One glutamate stands out on this target. It sits on a loop near the start of the chain, beside a helical face rich in alanine. The target is an Hpt domain protein from Oleidesulfovibrio, and our binder is a nanobody.

Here is the target: MATRPMELPVFAPDEAAQHLGLRREDVLYLAGMFLQDVKAWRETLETVAVQPDLLRAAAHRLKGEAANLGAQALRAAAFALESAILSGSCRVQTEELRLALLAELEAFAQEMHDGWQGKEAGVSKVTD

And here is the starting nanobody: EVQLVESGGGLVQAGGSLRLSCVASGITSPYGRMAWYRQPPGNERDWVATIIGDYTDYADSVKGRFTVSRDNAKNTLYLQMNSLEPEDTATYYCWDRRNKIWGQGTLVTVSS

Co-folded model of the target and the binder:
């Protein structure tokens, strides 16, 4: 039914809420809590960059967390990295995908910061 | 300078096949997220397929008929389109996430 390009949005709270059987507000709350973990995730992805087994495990966990948040771009980037490592892809490919994952982590954080931190009298902005 | 140029469009009979190409120049991330979109006449641009490294995903309307792939040695993204239907008629665009740029598009017309 959609007539717009909607490829892998940074944040899709309504779709996540429907999938999880939660209210939209519950997904927004979970996303806000995840925002507090973003710095730790960045540090993890940097620390394990040259350790394929640990990087795969981190990507796997982040994929699962992103799925629960409606962070579709982040989830896809995590999935792509995990898949590349499992397939024995070269270091150049896995490094490019790790950087792309970090970029999507930052894009999610920025979206949540703008929507979460920019609330006005009873109105919350969480899209875009 | 980063540029995307699509080619391979044309007129094809329903049930036929075409392969589209998108040559990327100036791109420094050959494994990054790229996508194909299409814009049917008089309509908005719709997502068709995405590739990130080896990960691929497709719109429901094209699953099983279209395959996205890339040749990193040639900096080229492909869209193999099989079992074409008249509703696949559109201008097809490639898109690069990192640079947030579009190509110029290539027209595909599927006749009945």
């Amino acid at each position: 039914m959609a007539t717009r390009p909607m490829e892998l949005p940074v944040f899709a709270p309504d779709e996540a809420a429907q999938h999880l059987g939660l209210r939209r507000e519950d997904v927004l709350y979970l996303a806000g809590m995840f925002l507090q973990d973003v710095k730790a995730w960045r540090e993890t992805l940097e620390t394990v960059a040259v350790q394929p087994d640990l990087l795969r495990a981190a990507a796997h966990r982040l994929k699962g967390e992103a799925a629960n948040l409606g962070a579709q771009a982040l989830r896809a980037a995590a999935f792509a990295l995990e898949s590349a490592i499992l397939s024995g892809s070269c270091r150049v490919q896995t490094e490019e995908l790790r950087l792309a994952l970090l970029a999507e982590l930052e894009a999610f954080a920025q979206e949540m910061h703008d929507g979460w931190q920019g609330k006005e009298a009873g109105v919350s902005k969480v899209t875009d | 300078e980063v540029q995307l140029v699509e080619s391979g469009g044309g007129l094809v009979q329903a049930g036929g096949s075409l392969r589209l190409s998108c040559v990327a120049s100036g791109i420094t991330s050959p494994y990054g997220r790229m996508a194909w979109y299409r814009q049917p006449p008089g309509n908005e641009r719709d997502w068709v397929a995405t590739i990130i490294g080896d990960y691929t995903d497709y719109a429901d309307s094209v699953k099983g008929r279209f395959t996205v792939s890339r040749d990193n040695a040639k900096n080229t993204l492909y869209l193999q389109m099989n079992s074409l239907e008249p509703e696949d008629t559109a201008t097809y665009y490639c898109w690069d996430r990192r640079n947030k740029i579009w190509g110029q598009g290539t027209l595909v017309t599927v006749s009945s």

Every structure and effect we discuss comes from computer prediction, with no experiment to confirm it. Numbering runs sequentially along each chain, without an antibody scheme. That glutamate is the target's Glu7. Substitutions are always in the binder, and each candidate is compared with the parent sequence, meaning the best design so far.

We begin in CDR1 with Tyr31→Arg + Arg33→Ser. Tyr31 rests on the target's Val92, Gln93 and Glu96, while Arg33 forms salt bridges with its Glu7 and Glu104 and contacts Leu8. When both are applied, predicted binding weakens sharply. No reliable pose emerges, plausibly because an aromatic surface and a bridging charge disappear together.

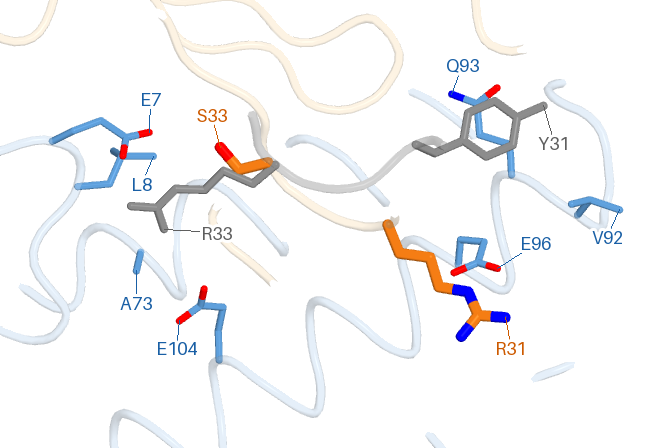
Tyr31→Arg + Arg33→Ser near the target's Glu7, Gln93 and Glu104, with old side chains gray, new ones orange and target residues blue. These views use one predicted model apiece and draw its polar contacts as dashes; the discussion ignores those that don't recur across predictions.

Next comes Gly53→Tyr + Arg97→Lys. Gly53, in CDR2, grazes the target's Gln93 and Leu97; Arg97, in CDR3, pairs with its Glu104. The prediction classes this candidate as strongly affinity-reducing. Its placement is uncertain: tyrosine may crowd the helix, or lysine may pair less well.

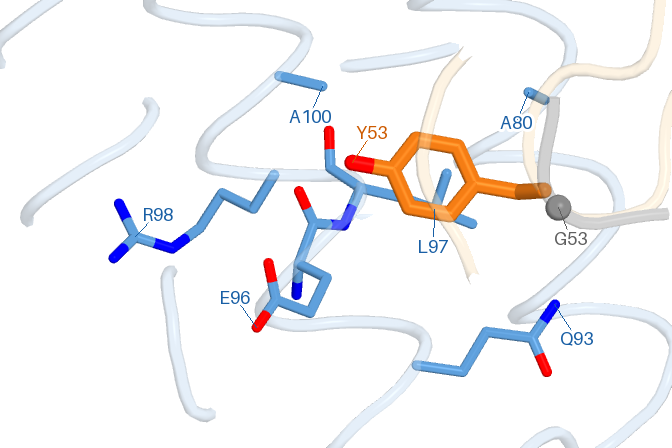
Gly53→Tyr beside the target's Ala80, Gln93 and Leu97.

Thr28→Ile changes a CDR1 residue that only brushes the target's Glu96. If we make this substitution, the binder is expected to bind far less strongly. There is no convincing pose, and so slight a contact does not explain why.

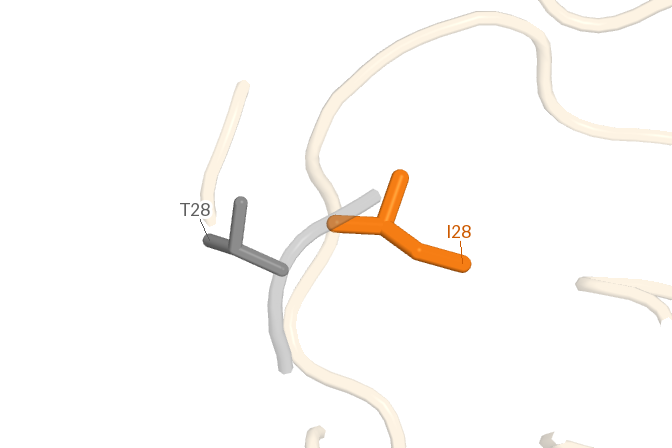
Thr28→Ile, with no target residue close enough to draw.

Ile52→Val shortens a CDR2 side chain lying against the target's Ala76 and Ala80. This candidate is predicted to be the weaker binder. Valine keeps both contacts, but framework Tyr37 loses its hydrogen bond to the target's Glu7, and Tyr31 leaves Val92. Alanines offer little bulk, so the smaller side chain probably fills the space less well.

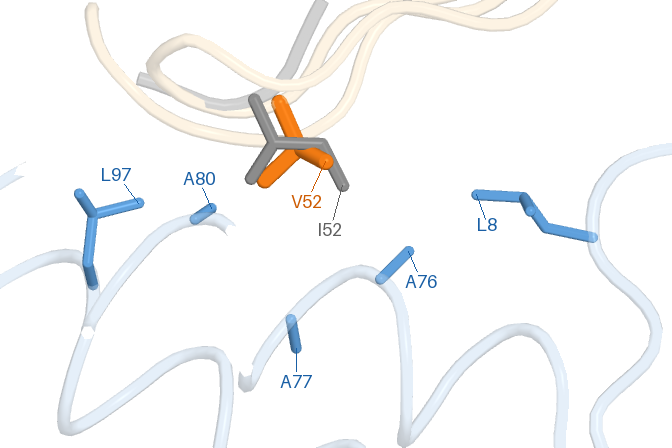
Ile52→Val near the target's Ala76 and Ala80.

Now take Tyr55→Leu + Trp95→Leu. Tyr55, in CDR2, covers the target's Ala76, Phe79 and Ala80; Trp95, in CDR3, just reaches its Glu7. Think of the pair as a large downgrade to predicted binding. No dependable complex results. Either ring could be what is missed, Trp95 perhaps as a support for the binder's loops.

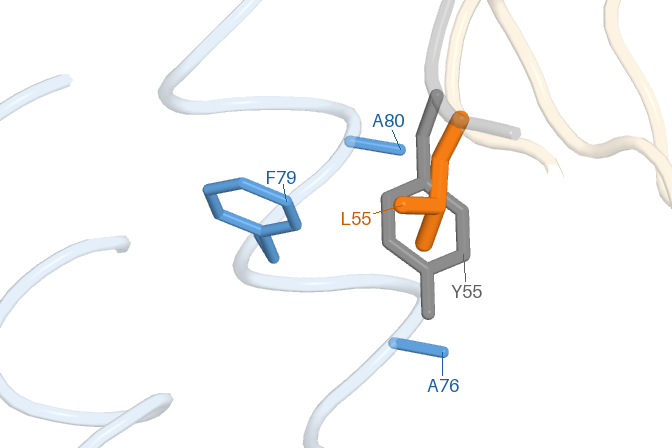
Tyr55→Leu by the target's Ala76, Phe79 and Ala80.

With Tyr31→Lys + Ala35→Val, we replace the ring on the target's Val92, Gln93 and Glu96, and enlarge a CDR1 residue at the fringe of its Glu7. Once these are applied, modelled binding weakens greatly, and the pose becomes unreliable. Lysine may be a poor stand-in for a flat ring, even near a glutamate, or valine may not fit.

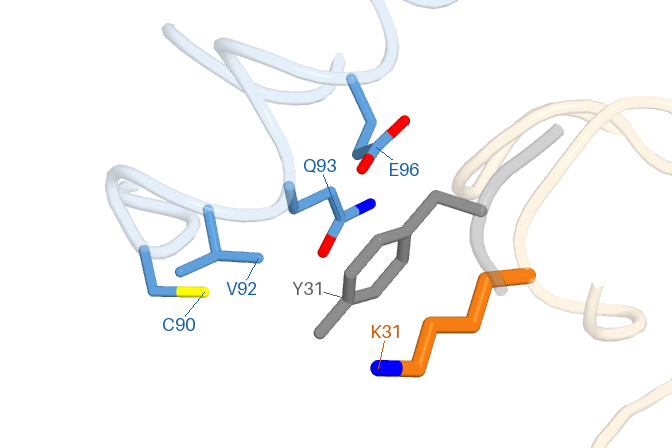
Tyr31→Lys near the target's Val92, Gln93 and Glu96.

Ile52→Leu + Tyr55→Phe changes two residues that share the target's Ala76 and Ala80, with Tyr55 also on Phe79. The computed classification is affinity-enhancing. Leu52 now meets the target's Ala77, Ala80 and Leu97, and Phe55 meets its Leu8, Ala76 and Phe79. The binder's Asp54 gains a hydrogen bond to Ser83, while Tyr37 leaves Glu7 and Arg33 loses its hydrogen bond to the Leu8 backbone. A better nonpolar fit seems likely, though we cannot divide the credit. Both substitutions enter the parent sequence.

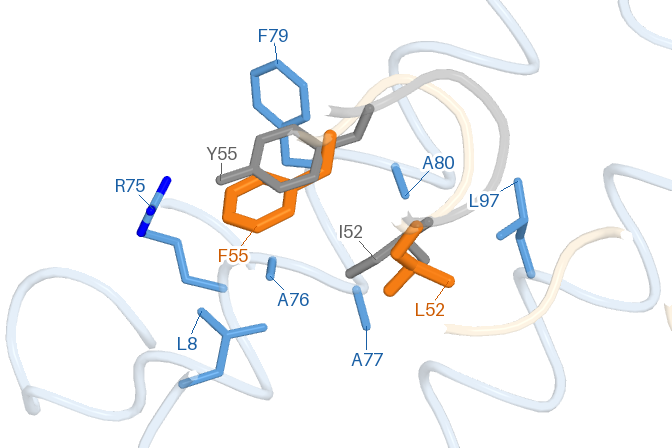
Ile52→Leu + Tyr55→Phe among the target's Leu8, Ala76, Phe79, Ala80 and Leu97.

Consider Tyr31→His + Gly53→Val. Tyr31 still lies on the target's Val92, Gln93 and Glu96, and Gly53 skims its Ala80, Gln93 and Leu97. Edited this way, the binder should bind much less strongly. We get no trustworthy pose; histidine may cover too little, or position 53 may lack room for a side chain.

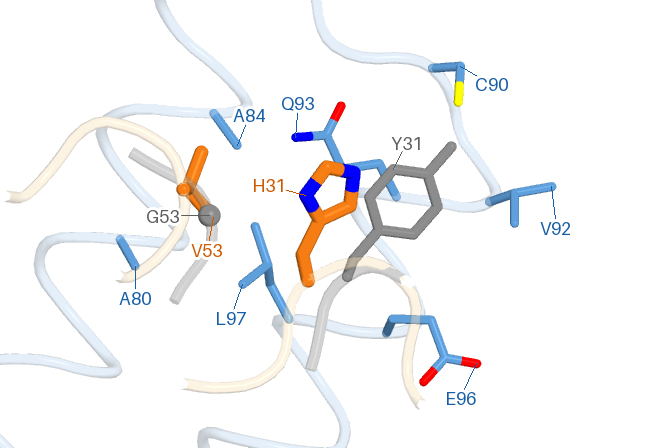
Tyr31→His + Gly53→Val near the target's Ala80, Gln93, Glu96 and Leu97.

Arg33→Ala + Arg98→Ser removes two arginines, one bridging the target's Glu7 and Glu104, the other in CDR3 with no lasting target contact. This candidate is by far the weaker binder in the prediction. Neither new residue holds on to the target. The binder's Arg97 picks up Glu7 and the Leu8 backbone, but apparently cannot compensate, which points toward Arg33 as the costly loss.

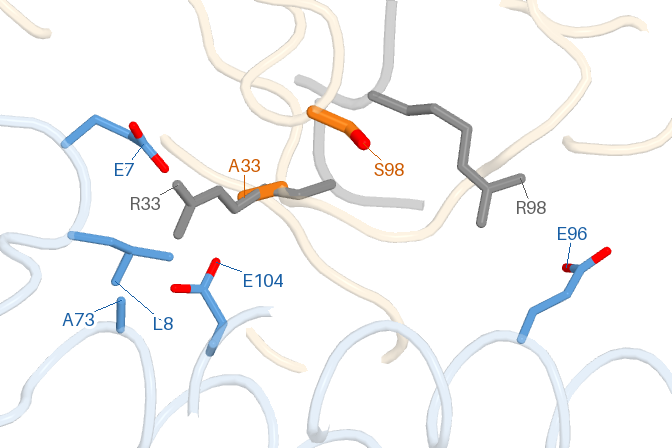
Arg33→Ala + Arg98→Ser with the target's Glu7, Glu96 and Glu104.

What about Leu52→Trp, where leucine touches the target's Ala77, Ala80 and Leu97? Think of it as a predicted upgrade to binding. Tryptophan spans the target's Leu8, Ala76, Ala77, Ala80 and Glu104. Meanwhile, Tyr31 trades Val92 and Glu96 for Leu97, and the binder's Arg97 loses its salt bridge. The broad ring probably fills the space over the alanines well enough to outweigh those losses. We carry Trp52 forward.

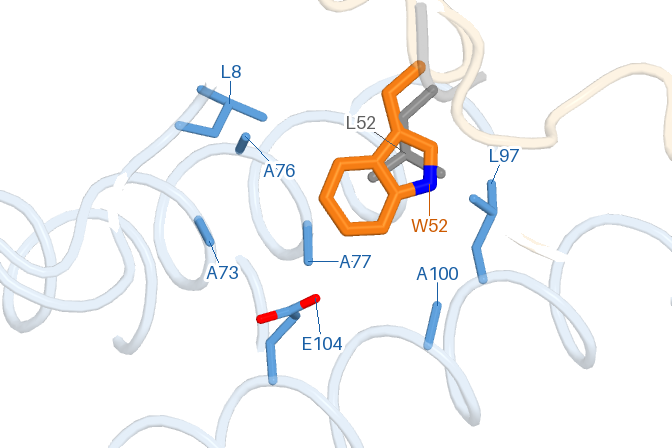
Leu52→Trp among the target's Leu8, Ala76, Ala77 and Glu104.

Tyr31→Gln + Phe55→Leu replaces one ring on the target's Gln93 and Leu97 and another on its Leu8, Ala76 and Phe79. With both applied, computed binding falls steeply. No credible pose remains. Leucine is nonpolar too, so if position 55 is responsible, shape probably matters.

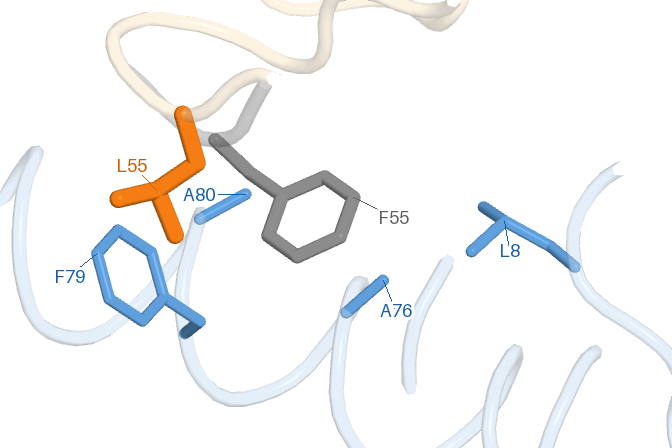
Phe55→Leu near the target's Leu8, Ala76 and Phe79.

We move to Thr50→Gly + Ala59→Phe, both in CDR2. Thr50 hydrogen-bonds to the target's Glu7, and Ala59 rests on its Pro5. We classify the pair as strongly affinity-reducing in the model, with no settled pose. Glycine has no hydroxyl to offer the glutamate, although phenylalanine may share the blame.

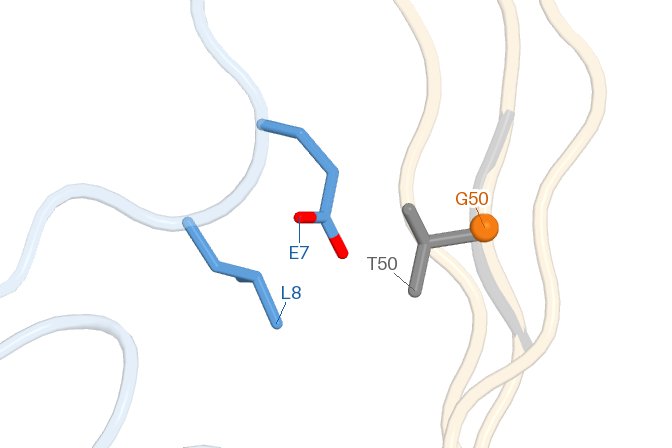
Thr50→Gly beside the target's Glu7 and Leu8.

Arg33→Lys + Asp57→Glu preserves both charges. Arg33 links the target's Glu7 and Glu104, and Asp57, in CDR2, lightly touches its Leu8. If we make these substitutions, the binder is predicted to bind far less strongly. It cannot be placed with confidence. Lysine's single amine may not span two carboxylates as arginine's wide guanidinium does, though Glu57 is not tested separately.

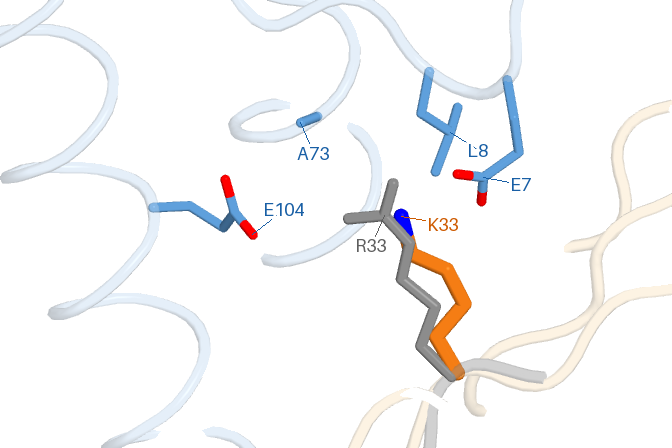
Arg33→Lys near the target's Glu7 and Glu104.

In Ala59→Arg + Arg98→Asn, the alanine sits on the target's Pro5 and the arginine now grazes its Glu96. This candidate is predicted to be the stronger binder. The new residues keep those same contacts, which leaves the gain unexplained. Both join the parent sequence.

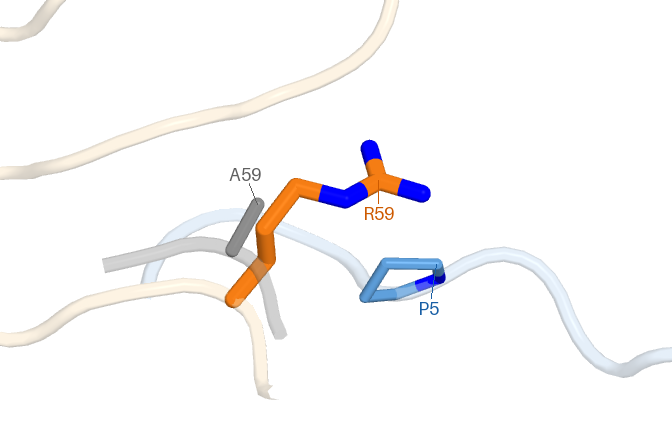
Ala59→Arg beside the target's Pro5.

Back in CDR1, we have Ser29→Ile + Tyr31→Lys. Ser29 hydrogen-bonds to the target's Glu96; Tyr31 now lies against its Ala84, Gln93 and Leu97 and hydrogen-bonds to Ser89. Think of this as a major downgrade to expected binding. The pose is again doubtful, perhaps because two hydroxyls and a ring go at once.

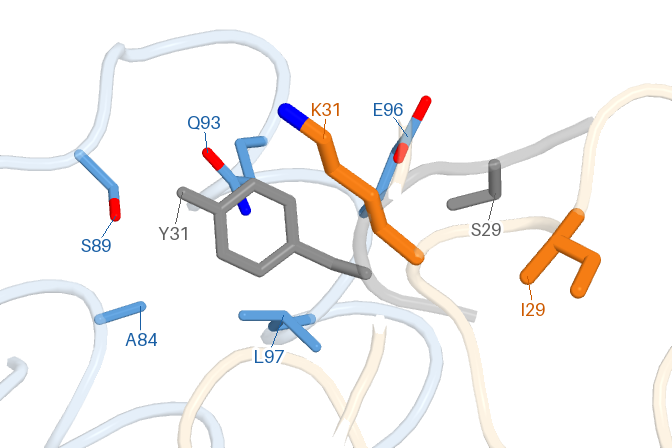
Ser29→Ile + Tyr31→Lys near the target's Ser89, Gln93, Glu96 and Leu97.

Gly32→Ala + Phe55→Arg alters a CDR1 glycine at the edge of the target's Glu96 and the ring on its Leu8, Ala76 and Phe79. When the pair is applied, binding should weaken greatly. No firm pose is found. A charge probably suits that nonpolar patch poorly, and the loop may also need its glycine.

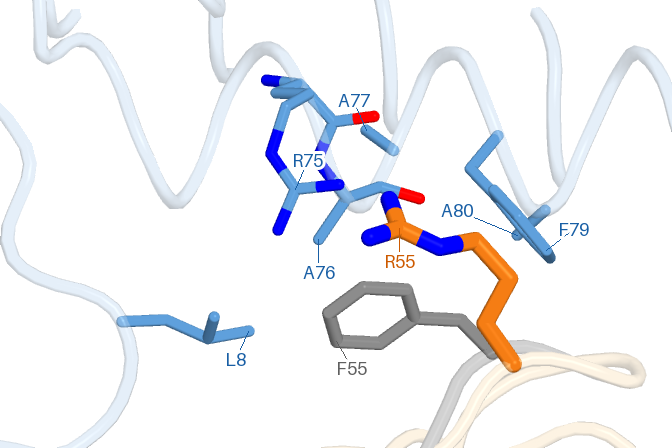
Phe55→Arg near the target's Leu8, Arg75, Ala76 and Phe79.

The best design, then, carries Ile52→Trp + Tyr55→Phe + Ala59→Arg + Arg98→Asn. It has a confidently modelled interface and is predicted to bind far better than the start.

Its sequence is: EVQLVESGGGLVQAGGSLRLSCVASGITSPYGRMAWYRQPPGNERDWVATIWGDFTDYRDSVKGRFTVSRDNAKNTLYLQMNSLEPEDTATYYCWDRNNKIWGQGTLVTVSS

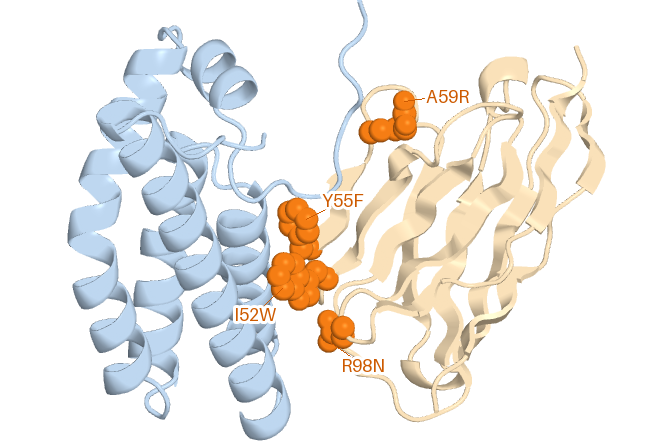
The final complex, with the target pale blue, the binder pale orange and the substituted side chains as orange spheres.

So what does this target want? The predictions favor large nonpolar side chains over its alanine-rich helix: tryptophan at binder position 52, our clearest lesson because it is tested alone, and phenylalanine at 55. They favor Arg33 between the target's Glu7 and Glu104, Thr50 bonding to Glu7, and Tyr31 against Gln93 and Leu97. At the edges, the binder's Ser29 and Asp54 hydrogen-bond to the target's Glu96 and Ser83, while framework Glu44 and Asp46 pair with its Arg4. Arg59 and Asn98 are favored as a pair.

The predictions argue against valine at binder position 52 and isoleucine at 28. More tentatively, since these substitutions come in pairs, they argue against replacing Tyr31, Arg33 or Thr50, giving up the ring at 55, or enlarging the glycines at 32 and 53.